# Designing a minibinder against PatD

The target is the heterocyst frequency control protein PatD from Planktothrix.

Target sequence: MLSKSTSQAIDQFQNTLKQLHTTLILVPFDSTDLKQTFQQAKVTFQTQIMGINESDFDPPVESKIQSYLTETHKQMRLLEMDLKFLQASHQSATFRTRLTQIQNRLDLLLSYGEAILKDV

Starting binder sequence: MSELMEFIELMKKQFRESEGDPTEEEIRALYYSTLKDLGLYSESIKERVKEEIEEFLKKYAEEQ

A model of the two together, with the target as the first chain:
């Protein structure tokens, strides 16, 4: 069973990811808005998610939280790299390929939060 | 494979897959700024990080 504060933190983070996802769908997107929206997601992750202590929960929940934290941390770092490379793209084909990769990564990140909020 | 080396290899892959062949200076700038933004760069690994990109650029130039 997730605590109310943990569920609220994950929900807030999910909202930042949804905002970023929306920004990437609404073409043309502003690179400054993209950077700001990603920065909000990054700050929310660092201040509210990375501080979650899985040992505060019983073993079945503890294991799910540990997996969530580990996989989400990995994907957030990959997302940061992807966004830097997207903004450095010179060619439209390269840009579109990198944009698709970012969209797939965001779908994955969103699925992690949806799973832990639903199953716990 | 260390997290540093994972990201370095992913960047090399992306550089090779770019259609617009970035300049060597553009590659270096993106490489270092990305590692710094990810928190994977420090003075203690400066020589290893430099070795990786300079070896890559030597081979990259040969492939062009």
């Amino acid at each position: 069973m997730l605590s109310k504060s943990t569920s609220q933190a994950i929900d807030q983070f999910q909202n930042t990811l949804k905002q970023l996802h929306t920004t990437l769908i609404l073409v043309p997107f502003d690179s400054t808005d993209l950077k700001q929206t990603f920065q909000q997601a990054k700050v929310t992750f660092q201040t509210q998610i990375m501080g979650i202590n899985e040992s505060d929960f019983d073993p079945p929940v503890e294991s799910k939280i540990q997996s969530y934290l580990t996989e989400t941390h990995k994907q957030m770092r990959l997302l940061e790299m992807d966004l830097k490379f997207l903004q450095a793209s010179h060619q439209s084909a390269t840009f579109r390929t990198r944009l698709t990769q970012i969209q797939n990564r965001l779908d994955l990140l969103l699925s992690y939060g949806e799973a832990i909020l639903k199953d716990v | 494979m260390s997290e540093l080396m994972e990201f370095i290899e992913l960047m090399k892959k992306q550089f090779r897959e770019s259609e617009g062949d970035p300049t060597e200076e553009e590659i270096r700038a993106l490489y270092y700024s990305t590692l710094k933004d990810l928190g994977l760069y420090s003075e203690s690994i400066k020589e290893r990080v430099k070795e990786e990109i300079e070896e890559f650029l030597k081979k990259y130039a040969e492939e062009q």

All structures and binding outcomes here are computed predictions, not measurements.

## F to L at position 7

With this mutation, is the binder predicted to become less sticky toward the target?

Result: Yes, far less sticky. In the binder's first helix, F7 rests against target R77, L78 and M81, while the smaller leucine reaches only M81. Binder L10 shifts from M81 to L78, and binder L38 loses its backbone hydrogen bond to R77. The aromatic ring probably fills space that leucine cannot. The starting sequence remains the working design.

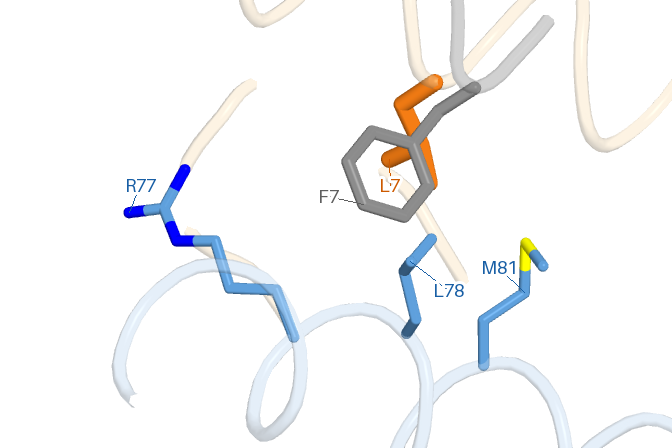
F to L at position 7 (old side chain gray, new orange), with target R77, L78 and M81 in blue. In every panel, a dashed line is a polar contact in that particular model; the text counts only contacts that most of the models share.

## Y to F at position 31

In which direction, if any, does predicted binding move for this variant?

Result: Upward: binding improves. Neither ring at this second-helix position makes steady contact with the target, and binder S18 loses a hydrogen bond to target R98, so the contacts do not explain the gain. Removing the hydroxyl may suit the binder's own packing. F31 joins the working design.

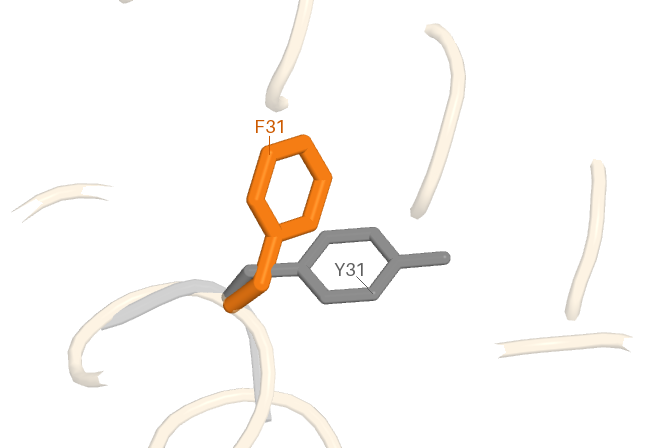
Y to F at position 31, with no target residue close enough to draw.

## G to A at position 20

Is predicted binding preserved in this variant?

Result: No, it is reduced. In the loop after the first helix, G20 only grazes target Q91, whereas alanine makes a backbone hydrogen bond to target T94. That bond does not account for a decline, but the loop may need backbone angles that glycine adopts more easily. G20 stays.

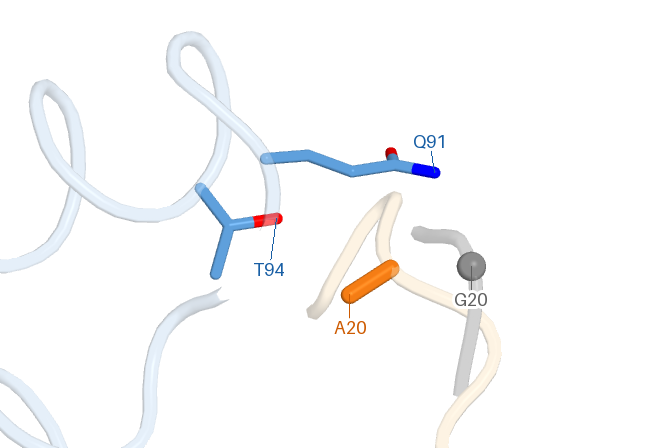
G to A at position 20, with target Q91 and T94.

## Q to L at position 14 and L to K at position 40

What is the predicted binding outcome of these mutations?

Result: A large reduction, with no reliable placement on the target. In the working design, Q14 lies against target F85 and hydrogen bonds to R98, while loop residue L40 just brushes R77. Leucine has no side chain group for hydrogen bonding, and lysine brings positive charge near an arginine. Either could be responsible, and neither is kept.

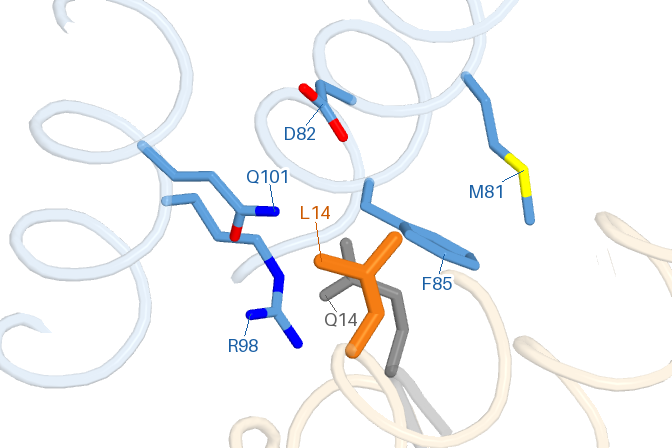
Q to L at position 14, with target M81, D82, F85, R98 and Q101.

## E to Y at position 26 and L to H at position 38

Is this variant expected to be less sticky toward the target?

Result: Yes, far less, and its position on the target is uncertain. Binder E26 normally hydrogen bonds to target H90. Further along the second helix, L38 leans on target R77 and E80, with a backbone hydrogen bond to R77. Replacing an acid with a bulky ring, and a leucine with polar histidine, may unsettle both sites. Both mutations are dropped.

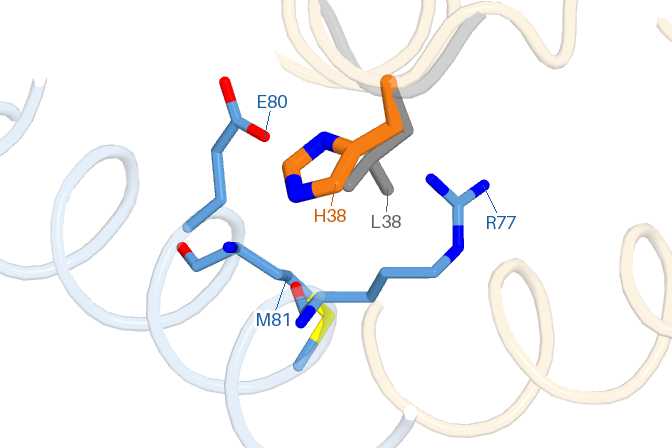
L to H at position 38, laid onto the earlier design's pose, with target R77, E80 and M81.

## L to I at position 30 and D to K at position 37

Which way, if at all, does predicted binding shift with this pair?

Result: Sharply downward, leaving no dependable bound structure. Binder L30 sits against target K84, F85 and A88, and isoleucine's branching near the backbone may fit there poorly. D37 forms a salt bridge with target K84 but lies near the like-charged E80, so lysine could simply trade one repulsion for another. The working design is unchanged.

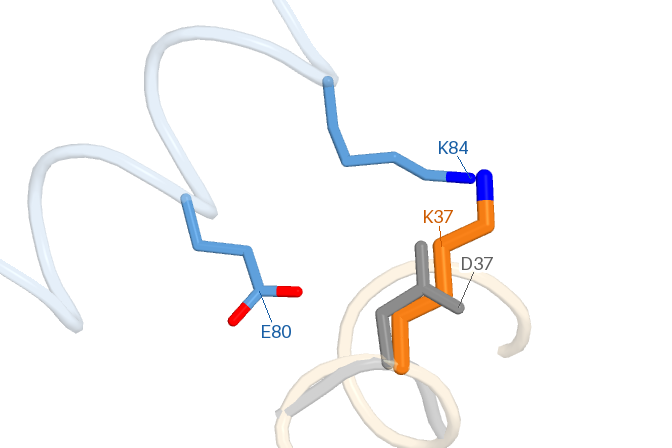
D to K at position 37, laid onto the earlier design's pose, with target E80 and K84.

## S to K at position 33 and D to T at position 37

Does this variant preserve predicted binding?

Result: No, it is reduced. Binder S33 hydrogen bonds to target K84, which the new lysine hardly reaches. T37 touches target E80 and K84 without the aspartate's salt bridge, and binder Q14 loses its backbone hydrogen bond to R98. Swapping K84's polar partners while adding a positive charge nearby may be the cost. Neither mutation is kept.

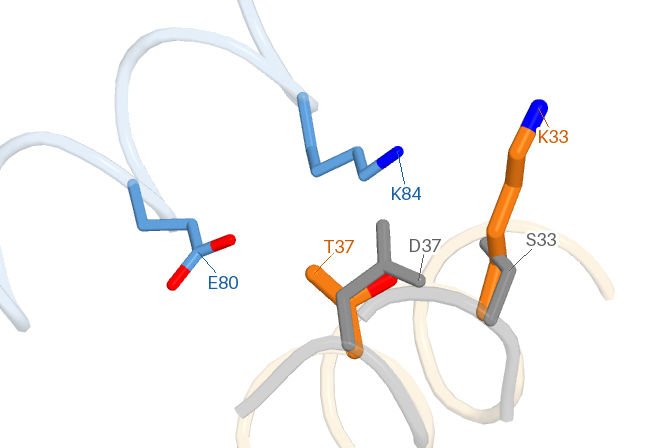
S to K at position 33 and D to T at position 37, with target E80 and K84.

## F to W at position 7 and M to I at position 11

What do these mutations do to predicted binding?

Result: A large reduction. W7 retains the phenylalanine's contacts with target R77, L78 and M81, but I11 only skims M81 and F85, where methionine fits closely. Binder L10 also loses M81, and hydrogen bonds to R98 rearrange. The shorter isoleucine may leave a hydrophobic gap, though tryptophan's bulk could contribute. F7 and M11 stay.

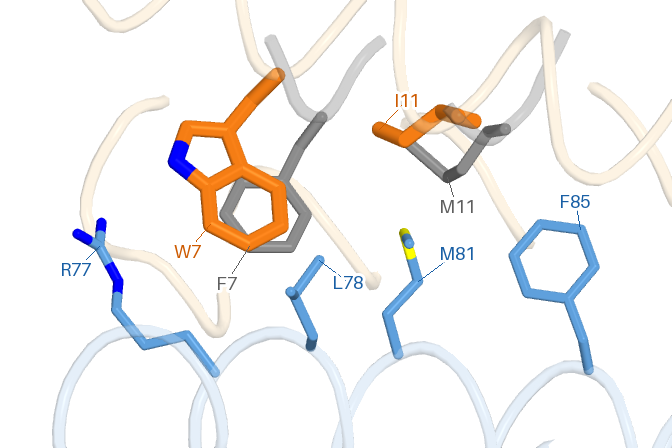
F to W at position 7 and M to I at position 11, with target R77, L78, M81 and F85.

## G to P at position 20 and L to F at position 30

Do these mutations make the binder less sticky in the prediction?

Result: Yes, far less sticky. P20 meets target H90, while F30 keeps the leucine's contacts with K84 and F85 but loses A88. Nearby, binder S33 gives up its hydrogen bond to K84 and T34 its contact with M81. The larger ring may displace the second helix, and proline may constrain the loop, as alanine might have. Both are discarded.

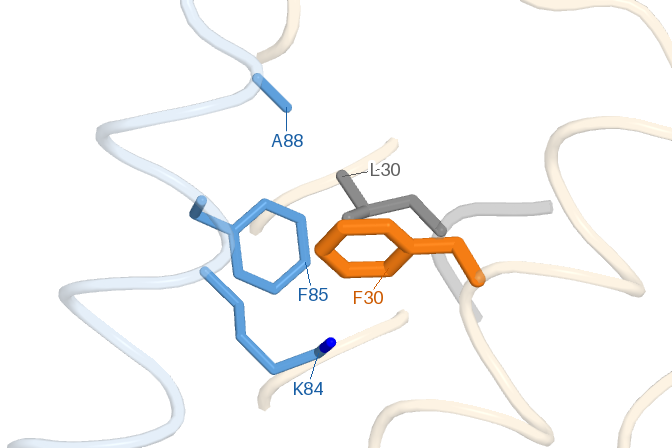
L to F at position 30, with target K84, F85 and A88.

## L to W at position 30 and T to A at position 34

What direction, if any, does the change in computed binding take?

Result: Steeply downward, and the binder cannot be placed with confidence. Tryptophan may crowd the space L30 occupies beside target K84, F85 and A88, while alanine may be too short to keep T34's contact with target M81. Every replacement of L30 so far fares badly, but each comes with another mutation. The working design stands.

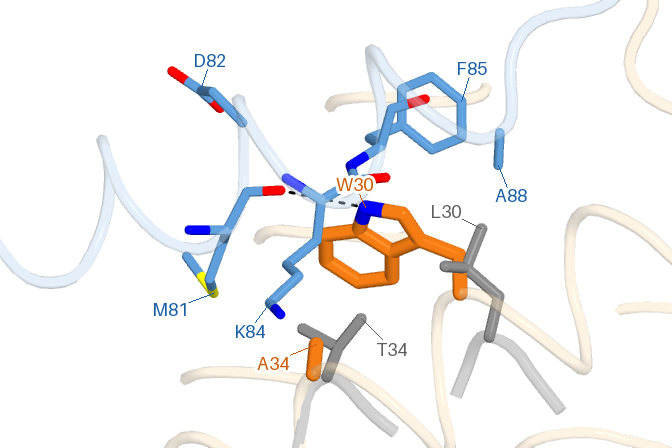
L to W at position 30 and T to A at position 34, with target M81, D82, K84, F85 and A88.

## S to G at position 18 and D to A at position 37

Is binding expected to be preserved in this variant?

Result: Preserved and improved. G18, like the serine, only grazes target T94 and R98. A37 gives up the salt bridge to target K84 but escapes the like charge of E80, and binder S33 loses its hydrogen bond to K84. Charge relief may help, although the earlier threonine variant also removes that charge and fares worse. Small size at 37 or freedom at 18 could matter too. Both mutations enter the working design.

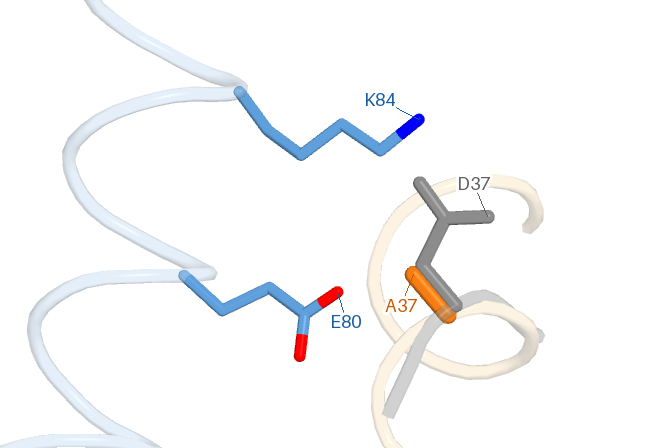
D to A at position 37, with target E80 and K84.

## Q to K at position 14 and A to I at position 37

What is the modelled binding outcome of this pair?

Result: A large reduction. K14 lies against target M81 and F85 and forms a salt bridge with D82, but loses the glutamine's hydrogen bonds to R98. I37 presses on target E80 and K84, which alanine scarcely touches, and binder L38 loses E80. Lost hydrogen bonding or added bulk may outweigh the new salt bridge. Q14 and A37 remain.

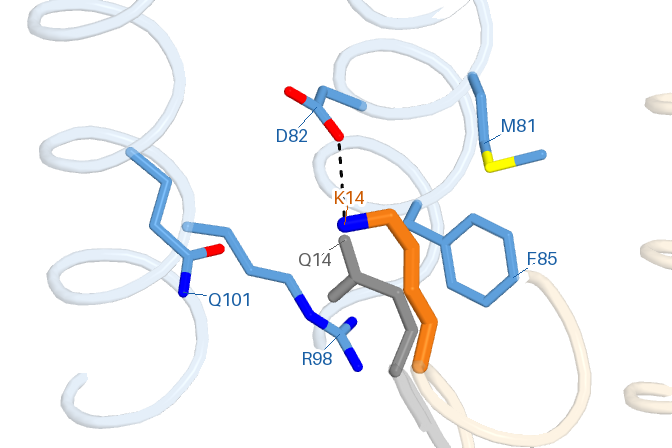
Q to K at position 14, with target M81, D82, F85, R98 and Q101.

## E to M at position 17 and G to A at position 18

Does predicted stickiness toward the target drop in this variant?

Result: Yes, by a wide margin. At the end of the first helix, E17 brushes target Q101 and M17 brushes T97 as well. Position 18 stays at the fringe of target T94 and R98. These faint contacts do not explain the loss, though the turn into the loop may favor glycine. Neither mutation is retained.

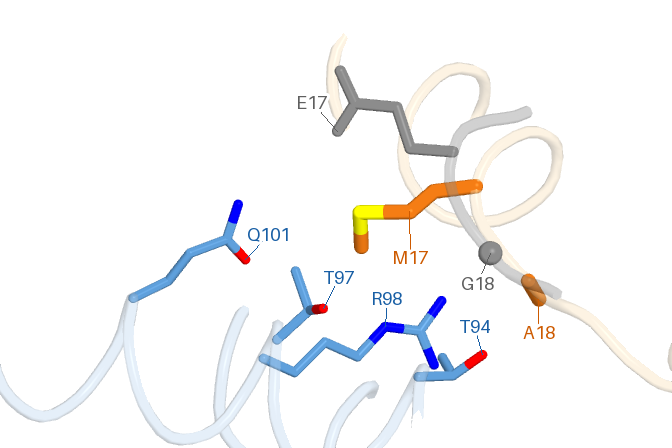
E to M at position 17 and G to A at position 18, with target T94, T97, R98 and Q101.

## T to I at position 34 and E to A at position 62

Does predicted binding move up, down or not at all?

Result: Upward: binding improves. T34 touches only target M81, whereas I34 also reaches K84 and F85. Position 62, in the third helix, has no steady target contact either way. Binder D21 gains contacts with target S89 and H90, while F7 loses M81, F15 loses F85, and Q14 loses a hydrogen bond to R98. Better hydrophobic filling at 34 is a plausible cause, though it is not tested alone. Both mutations join the working design.

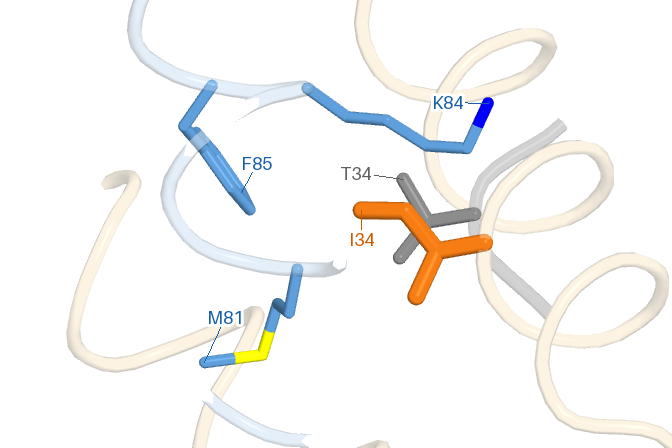
T to I at position 34, with target M81, K84 and F85.

## E to K at position 51 and L to V at position 57

Is computed binding preserved with these mutations?

Result: No, it is reduced. Neither third-helix position contacts the target steadily, before or after. Binder F7 and F15 regain M81 and F85, respectively, but D21 loses its hold on target Q91 and T94. Any effect is presumably indirect, through the binder's fold or charge. Both are left out.

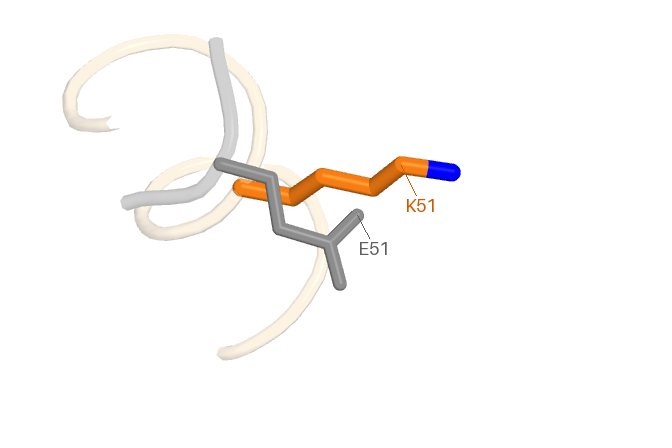
E to K at position 51, with no target residue close enough to draw.

## F to V at position 15 and P to L at position 22

What is the expected binding outcome for this variant?

Result: No meaningful shift. V15 settles against target F85, which F15 only skims, and L22 covers F85 and A88 as the loop's proline does. Binder Q14 regains a hydrogen bond to R98, but D21 loses hydrogen bonds to T94 and R98, and I27 loses F85. Gains and losses may cancel. The working design keeps F15 and P22.

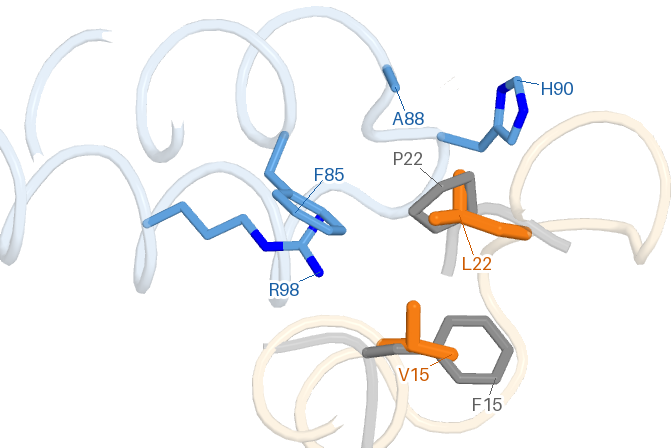
F to V at position 15 and P to L at position 22, with target F85, A88, H90 and R98.

## E to F at position 3 and F to L at position 7

Is the binder predicted to be less sticky with this pair?

Result: Yes, far less, with no trustworthy placement on the target. Phenylalanine cannot replace binder E3's salt bridge to target R77, and leucine removes the ring that lies against R77 and L78. The position 7 mutation already does badly alone, so the salt bridge's own worth remains unclear. Neither is kept.

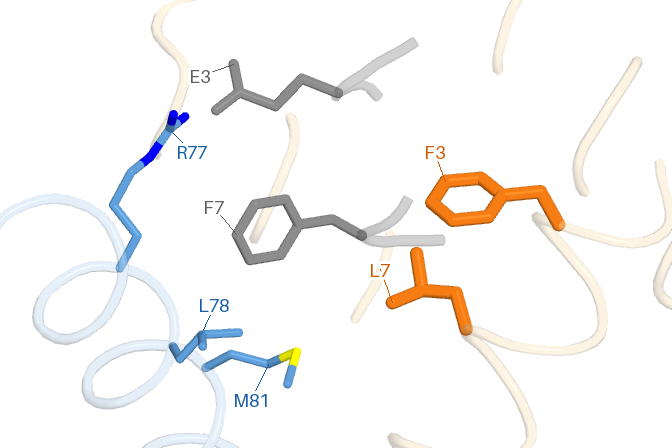
E to F at position 3 and F to L at position 7, laid onto the earlier design's pose, with target R77, L78 and M81.

## M to I at position 11 and T to S at position 23

In which direction, if any, is binding expected to change?

Result: Strongly downward. I11 keeps target F85 but loses M81, while loop position 23 has no steady target contact with either residue. Binder D21 also lets go of target S89 and H90. Both variants carrying I11 fare badly, suggesting that methionine's reach matters, although neither isolates it. M11 and T23 stay.

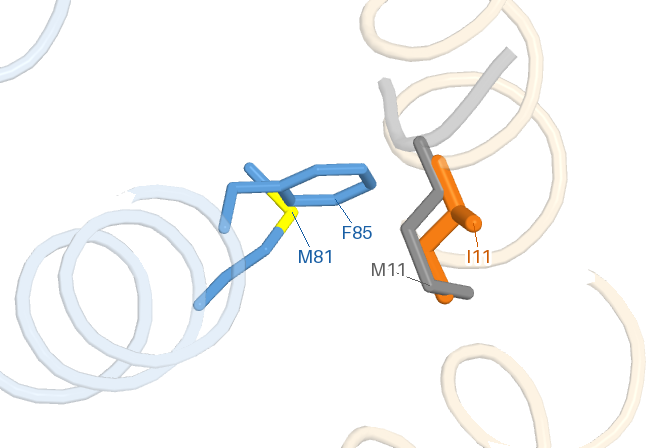
M to I at position 11, with target M81 and F85.

## S to L at position 33 and I to H at position 34

Does predicted binding survive these mutations?

Result: No, it is greatly reduced, and the bound arrangement is uncertain. Leucine cannot make the hydrogen bond that binder S33 forms with target K84 in the working design. Histidine puts a polar ring where I34 nestles among target M81, K84 and F85, probably a poor match for that greasy surface. Both are dropped.

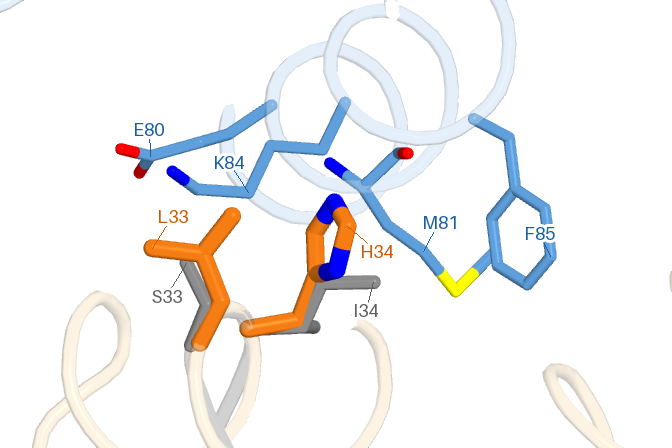
S to L at position 33 and I to H at position 34, laid onto the earlier design's pose, with target E80, M81, K84 and F85.

## The final design

The best design carries S to G at position 18, Y to F at position 31, T to I at position 34, D to A at position 37 and E to A at position 62. Its predicted binding is far better than the starting design's, and its interface is modelled with confidence.

Final binder sequence: MSELMEFIELMKKQFREGEGDPTEEEIRALFYSILKALGLYSESIKERVKEEIEEFLKKYAAEQ

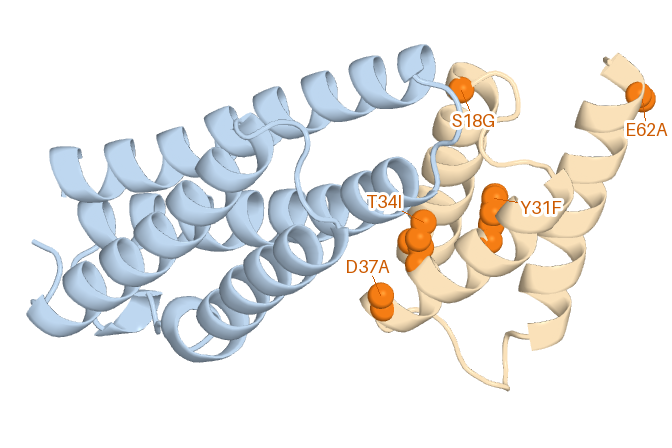
The final complex, with the target pale blue, the binder pale orange and side chains that differ from the start as orange spheres.

## What this target wants from a binder

The predictions favor hydrophobic side chains of the proper size around target L78, M81 and F85: phenylalanine at binder position 7, methionine at 11, leucine at 30 and isoleucine at 34, supported by L10, P22 and I27. Position 7 has the most direct evidence, since most other mutations come in pairs.

Polar contacts surround this patch. Binder E3 and the backbone of L38 engage target R77, Q14 bonds to D82 and R98, and S33 to K84. Binder D21 and E26 hold the target's loop around H90, with D21 also reaching T94 and R98. The predictions also favor glycine at binder positions 18 and 20, phenylalanine over tyrosine at 31, and a small, neutral alanine at 37, facing target E80 and K84.

They argue against leucine at 7, isoleucine at 11, large rings at 30, histidine at 34, lysine beside target K84 and replacing Q14. An added hydrogen bond or salt bridge does not by itself ensure better predicted binding.